Engineer: The target is a bacterial glutaredoxin family protein: MQLSFYYREECHLCDAMRKALVAFNRKKQPISWCEIDIDRSIELIRQYDVQVPVLRMGEEEICHHFFDEKSLLTALK

The starting nanobody, numbered sequentially like the target, is: QVQLQESGGGLVQPGGSLRLSCAASGSTIEDYNVGWYRQPPGKQREWVATINSNGQTVYADSVKGRFAISRDNAKNTVYLQMNDLKPEDTAVYYCNAYLYRDRSWGQGTQVTVSS

Modelled complex:
């Protein structure tokens, strides 16, 4: 299953979660993810505008606003 | 699964204050991402504030500077301190605890701000 990272430009929480994903990938376990700029479509804005950053795997949300390593580890099992 | 019960709602005059509590049972709340949401009369539920397990907080623009979310893991409880209340803050307030595949909502508590 593919990880998806929903974000917006000029978003401090989004920058923090991206850095956490990079660190997790380097120091904990290899992962890959798609980065999705929600401002690319009205539908994405409606869905995610107050929730970004969001990390999902398939149809399931792993975490939002703040990176949650425990939840990601659980999802990857 | 964690179970949640909100309390502390009521009738208050504009400019007043209330503190909402979200008491957790069935599991400790300490690992959960906890949010406050509200549903104004005749409107959709909207996000208010979130606190994570590390105590980091984020707020909707409409409540910044007036509301403060906090957690007390020893009491297994999350709070929303609401100051400088306005009629627009009238809503049923819900707490939500989220950990991957373990999401719970409370039953809600009514806050009415009226002169």
């Amino acid at each position: 299953m593919q990880l998806s990272f929903y974000y917006r430009e000029e978003c401090h929480l989004c920058d923090a979660m991206r850095k956490a994903l990079v660190a997790f990938n380097r120091k904990k376990q290899p992962i890959s993810w798609c980065e999705i700029d929600i401002d690319r479509s009205i539908e994405l804005i409606r869905q995610y505008d107050v929730q970004v950053p969001v990390l999902r795997m398939g149809e399931e949300e792993i975490c939002h606003h703040f990176f949650d390593e425990k939840s990601l580890l659980t999802a990857l099992k | 699964q964690v179970q949640l019960q909100e309390s502390g709602g009521g009738l208050v005059q504009p400019g007043g204050s209330l503190r909402l509590s979200c008491a957790a049972s069935g599991s400790t709340i300490e690992d959960y991402n906890v949010g406050w949401y509200r549903q104004p009369p005749g409107k959709q539920r909207e996000w208010v504030a979130t606190i994570n397990s590390n105590g980091q907080t984020v707020y909707a623009d409409s409540v910044k500077g007036r509301f403060a979310i906090s957690r007390d893991n020893a009491k297994n409880t999350v709070y929303l301190q609401m100051n400088d209340l306005k009629p627009e803050d009238t809503a049923v307030y819900y707490c939500n605890a989220y950990l991957y595949r373990d999401r719970s909502w409370g039953q809600g508590t009514q806050v009415t701000v009226s002169s």

Analyst: All structures and outcomes here are computed rather than measured, with each effect coming from a comparison of predicted interfaces.

Engineer: What happens with T to N at position 50 and V to S at position 58, both in the binder's CDR2?

Analyst: That mutant is predicted to bind worse. In the parent, the best design so far, T50 hydrogen-bonds to the target's H65, and V58 rests against its L13, H65 and F66. The mutant has no reliable pose. Polar serine may suit that largely hydrophobic patch poorly, but the two effects can't be separated.

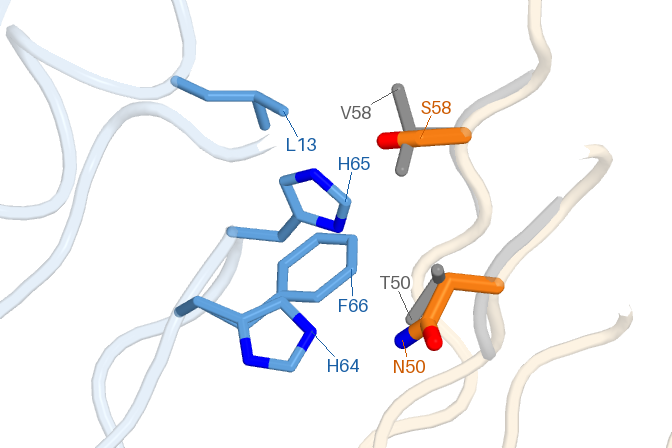
T to N at position 50 and V to S at position 58, overlaid on the parent's pose near target L13, H65 and F66, with old side chains gray, new ones orange and target residues blue. Each close-up shows one of several predicted models, with close polar atoms joined by dashes; the text counts only contacts that most of the models share.

Engineer: And in CDR3, Y to G at position 100 with R to Y at position 103?

Analyst: Predicted binding is reduced. The parent's Y100 lies against target E60, I62, S71, T74 and A75, hydrogen-bonding to E60 and, through backbone, to S71. Its R103 forms a salt bridge with target E61. The mutant gives up both the ring at 100 and the charge at 103, and its placement is uncertain.

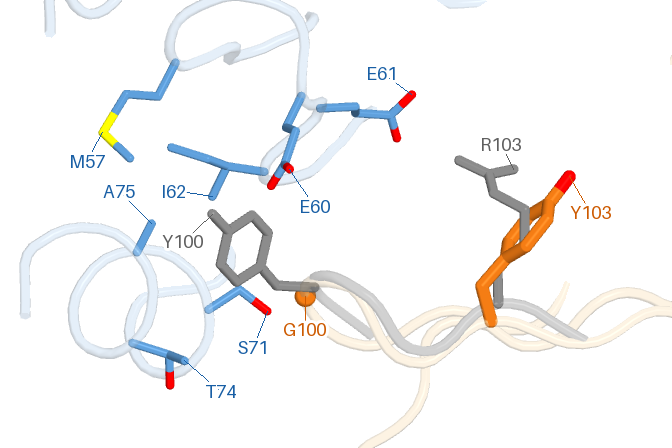
Y to G at position 100 and R to Y at position 103, overlaid near target E60, E61 and I62.

Engineer: What about Y to N at position 98, also in CDR3?

Analyst: The modelled interaction gets much stronger. Y98 lay against the target's E61 and hydrogen-bonded to its backbone, whereas N98 touches target H64. Binder Y37 gains a hydrogen bond to target Q51, while binder R101 loses its salt bridge to E60. Tyrosine may have fitted awkwardly beside this strand. This mutant becomes the parent.

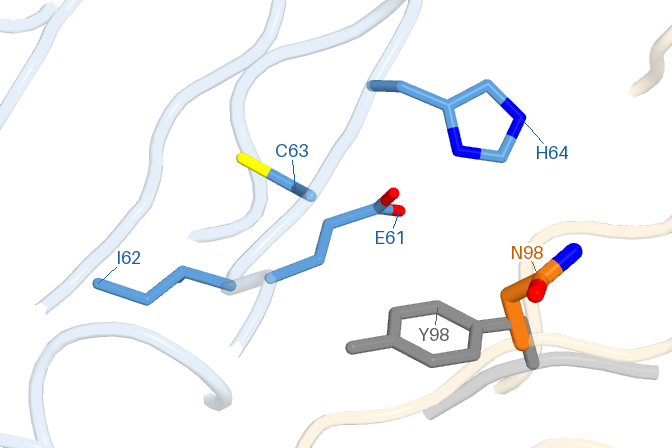
Y to N at position 98, beside target E61 and H64.

Engineer: How does D to S at position 31, in CDR1, fare with Y to K at position 100?

Analyst: It is predicted to bind far worse, and no dependable pose emerges. Serine cannot keep D31's salt bridge to target K70, and lysine puts a flexible, charged chain where a ring covered target I62 and A75. Either could be responsible.

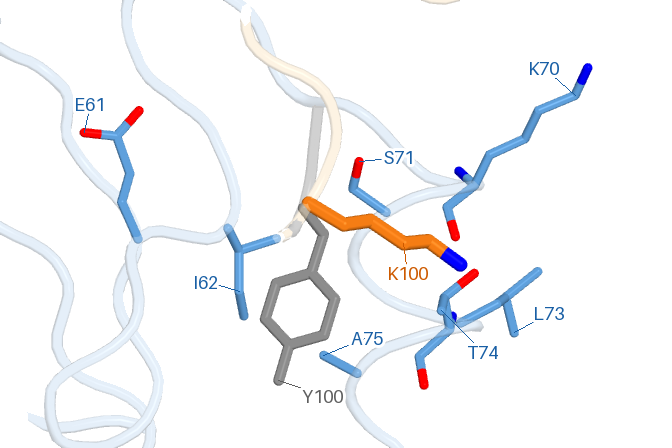
Y to K at position 100, overlaid near target I62, S71, T74 and A75.

Engineer: Suppose the only replacement is V to A at position 58.

Analyst: The modelled interaction gets weaker. Alanine still touches the target's L13 and F66, but binder Y37 loses its hydrogen bond to Q51. A smaller side chain may fill the patch less well in this parent, so valine stays.

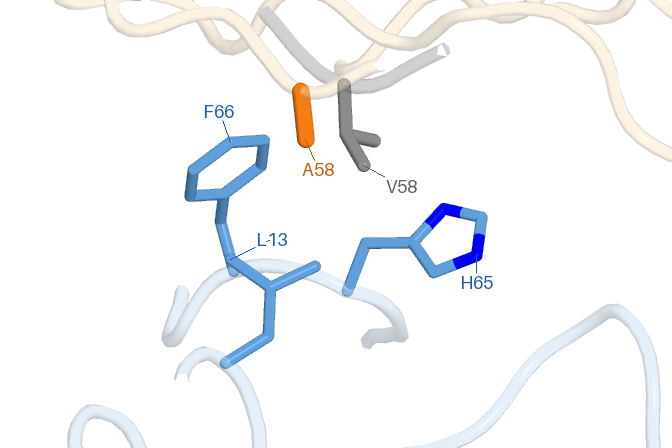
V to A at position 58, beside target L13 and F66.

Engineer: What about Y to K at position 100 with R to K at position 103?

Analyst: Predicted binding is greatly reduced, with no trustworthy pose. The parent's R103 meets target E61 through packing, a salt bridge and a hydrogen bond to its backbone. Lysine keeps that charge, so losing the ring at 100 seems the likelier cause, though it isn't isolated.

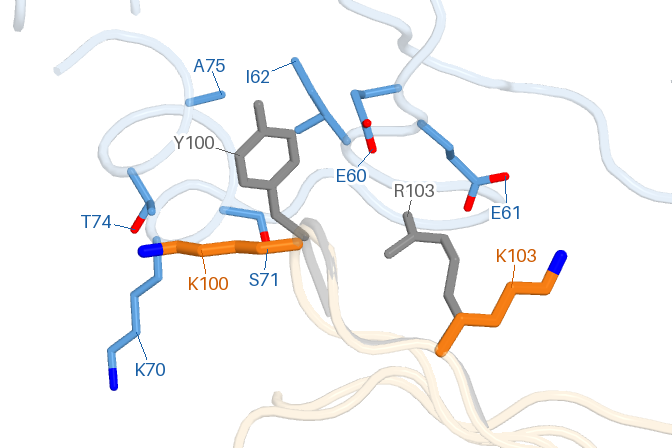
Y to K at position 100 and R to K at position 103, overlaid near target E60, E61 and I62.

Engineer: And V to A at position 58 together with N to F at position 98?

Analyst: This mutant is predicted to bind far better. N98 touched only target H64, while F98 spans E61, I62 and H64. A58 still meets target L13 and F66. The binder's N33 gains a hydrogen bond to H64, and its framework residues Y37 and W47 gain contact with target V50 and L13, respectively. The D31 salt bridge to K70 and Y100's backbone bond to S71 disappear.

Since alanine alone was unfavorable, phenylalanine probably drives the gain, perhaps by covering the strand without tyrosine's hydroxyl to accommodate. Both replacements enter the parent.

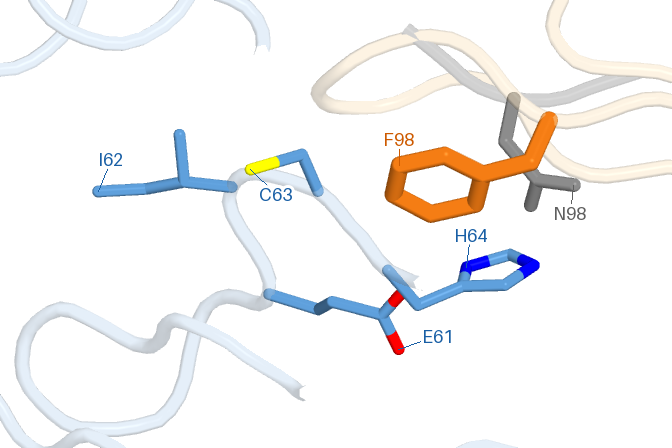
N to F at position 98, beside target E61, I62 and H64.

Engineer: What comes of Y to H at position 100 and R to F at position 103?

Analyst: The modelled interaction becomes much weaker. H100 keeps the hydrogen bond to target E60 and touches I62, S71 and A75, but no longer packs against E60, E61 or T74. F103 makes no lasting contact where arginine paired with E61. Keeping that hydrogen bond is apparently not enough, although both replacements may contribute.

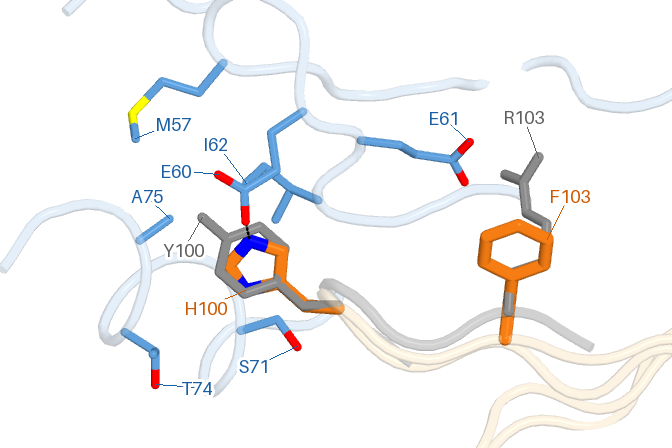
Y to H at position 100 and R to F at position 103, near target E60, E61 and T74.

Engineer: Does T to Q at position 57, in CDR2, change anything?

Analyst: Predicted binding is essentially unchanged. Both side chains only graze the target's F66, which probably leaves little to gain or lose. The parent keeps threonine.

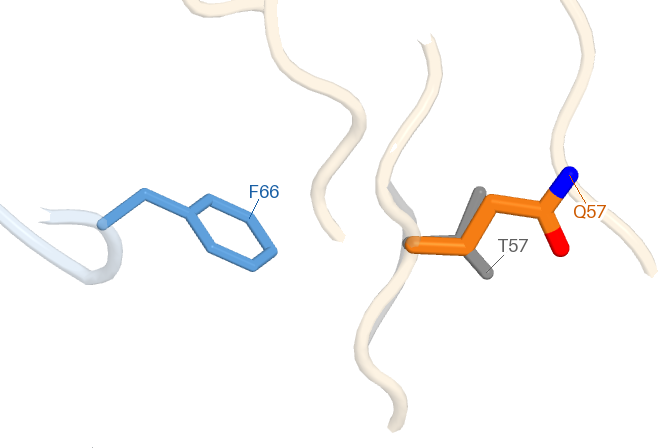
T to Q at position 57, near target F66.

Engineer: How about T to W at position 50 with R to A at position 101, in CDR3?

Analyst: Binding is predicted to be far worse, and the pose is unresolved. The parent's T50 sits against target H65 and F66, hydrogen-bonding to H65, so tryptophan may be too bulky. Alanine also removes R101's salt bridge with target E60, which is present again in this parent.

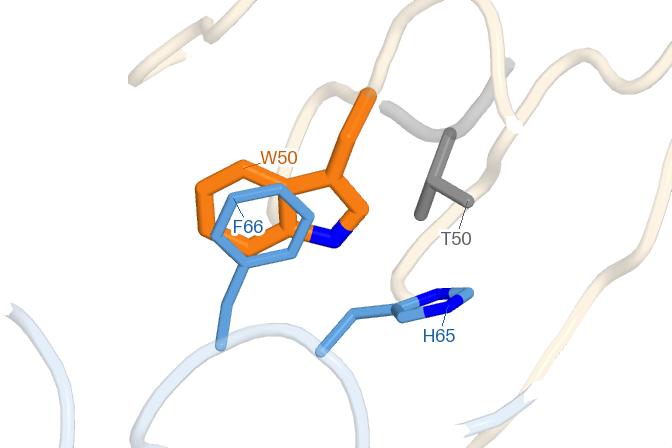
T to W at position 50, beside target H65 and F66.

Engineer: And T to F at position 57 with N to R at position 96, in CDR3?

Analyst: Predicted binding is sharply reduced, with no convincing placement. T57 only brushes target F66, as N96 does target H64, so lost contacts don't explain it. Crowding by either larger side chain is possible.

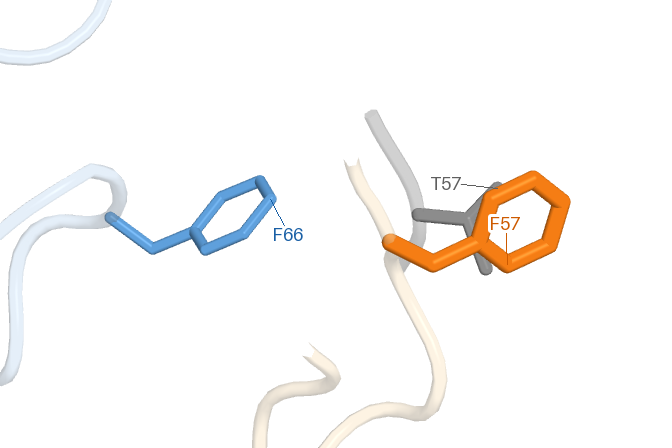
T to F at position 57, near target F66.

Engineer: What does Y to N at position 100 do alone?

Analyst: The modelled interaction gets much weaker, and the pose becomes uncertain. Asparagine can form hydrogen bonds, but is probably too small to reach from target E60 and I62 across to the helix carrying S71, T74 and A75, as tyrosine does.

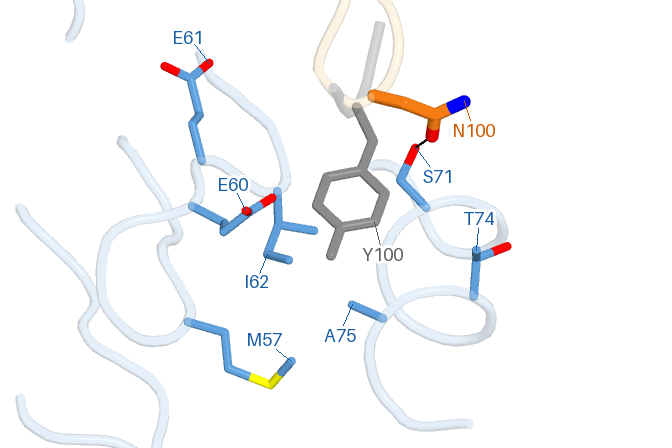
Y to N at position 100, near target E60, I62 and T74.

Engineer: And a larger ring, Y to W at position 100?

Analyst: That is also predicted to bind far worse, without a settled pose. Tryptophan is shaped differently and lacks tyrosine's hydroxyl, the likely partner of target E60. The site seems to need more than aromatic bulk.

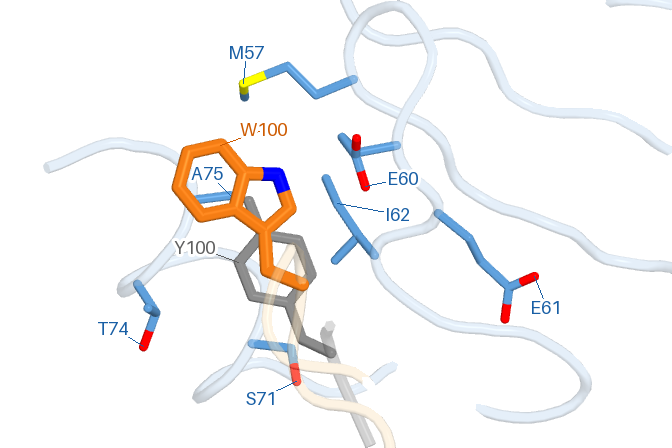
Y to W at position 100, near target E60, I62 and A75.

Engineer: What about F to G at position 98?

Analyst: Predicted binding falls steeply, and the binder can't be placed reliably. Glycine removes the ring that covered target E61, I62 and H64, and may also loosen CDR3.

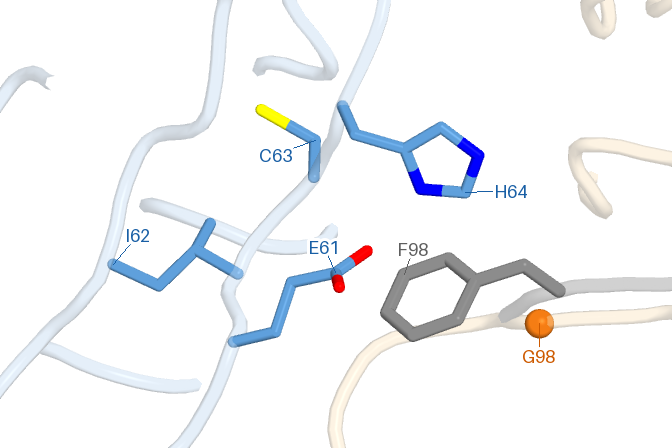
F to G at position 98, beside target E61, I62 and H64.

Engineer: How does T to I at position 57 fare with R to N at position 103?

Analyst: The mutant is predicted to bind better. I57 only skims target F66, as threonine did, and N103 has no stable contact in place of the salt bridge to target E61. The contacts don't explain the gain, and neither replacement can take the credit alone, but that bridge appears dispensable here. Both are carried forward.

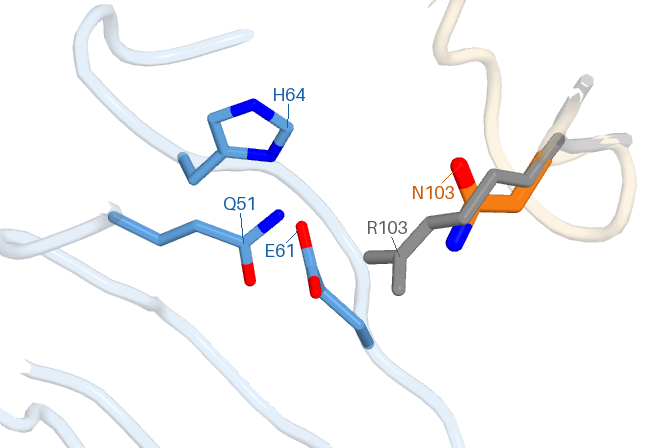
R to N at position 103, near target Q51, E61 and H64.

Engineer: What about F to L at position 98 with Y to K at position 100?

Analyst: The modelled interaction is much weaker, with no credible pose. Leucine stays hydrophobic but lacks the flat face that met target E61, I62 and H64, while lysine displaces the ring beside the target's helix. Every mutant with K100 has fared poorly, so leucine's own effect is unclear.

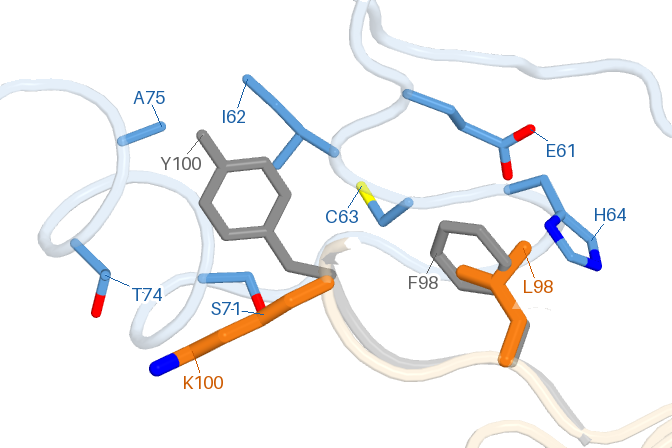
F to L at position 98 and Y to K at position 100, overlaid near target I62, H64 and T74.

Engineer: And Y to Q at position 100?

Analyst: Predicted binding is reduced. Glutamine makes only glancing contact with target E61, S71 and T74, losing tyrosine's hydrogen bond to E60 and its packing on I62 and A75. A flexible amide seems a poor substitute for that ring.

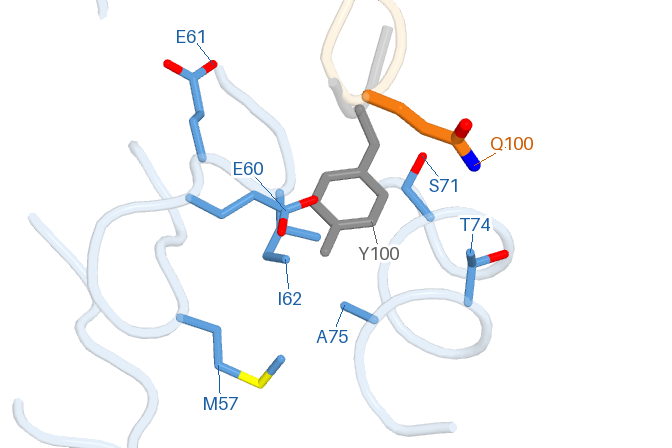
Y to Q at position 100, near target E60, S71 and T74.

Engineer: What happens with I to A at position 57 and F to Q at position 98?

Analyst: It is predicted to bind much worse, and its pose is doubtful. I57 hardly touched target F66, whereas F98 covered target E61, I62 and H64. Losing the ring is the likelier cause, though alanine may contribute.

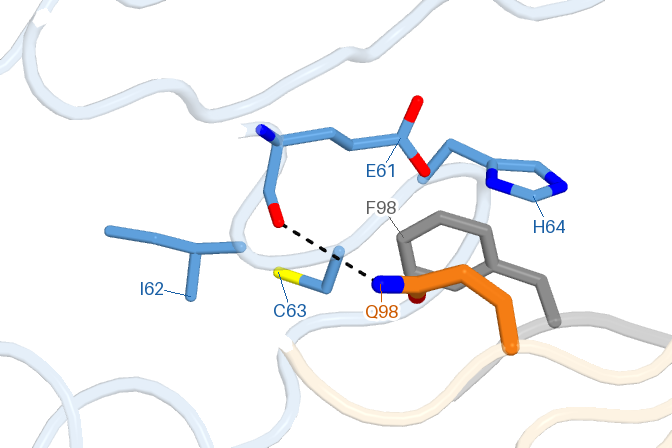
F to Q at position 98, beside target E61, I62 and H64.

Engineer: Which design is best overall?

Analyst: The one carrying I57, A58, F98 and N103, which has a confidently modelled interface and is predicted to bind far better than the start: QVQLQESGGGLVQPGGSLRLSCAASGSTIEDYNVGWYRQPPGKQREWVATINSNGQIAYADSVKGRFAISRDNAKNTVYLQMNDLKPEDTAVYYCNAFLYRDNSWGQGTQVTVSS

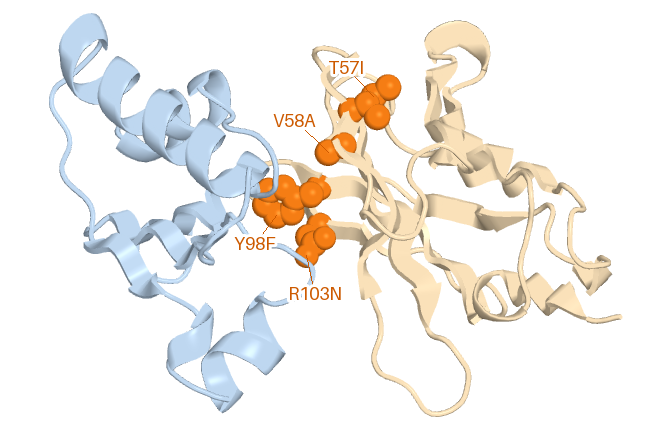
The final complex, with the target pale blue, the binder pale orange and side chains that differ from the start as orange spheres.

Engineer: So what does this target want from a binder?

Analyst: The predictions favor two aromatic residues in CDR3: phenylalanine at 98 over target E61, I62 and H64, and tyrosine at 100, bridging E60 and I62 to the nearby helix. Beside them, the binder's positively charged R101 pairs with E60.

Around the target's H64, H65 and F66, the favored design uses compact polar residues, with N33 hydrogen-bonding to H64, T50 to H65, and N52 and Q56 resting on F66. Framework Y37 and W47 cover target V50, while W47 and the small, nonpolar A58 meet L13. Alanine there is supported only alongside F98, and I57 and N103 only as a pair. Salt bridges to target K70 and E61 appear optional.

The predictions argue against replacing Y100, even with another ring, and against giving up phenylalanine at 98. Bulky residues at 50 or 96 and serine at 58 also look unfavorable, though each appears only alongside another replacement.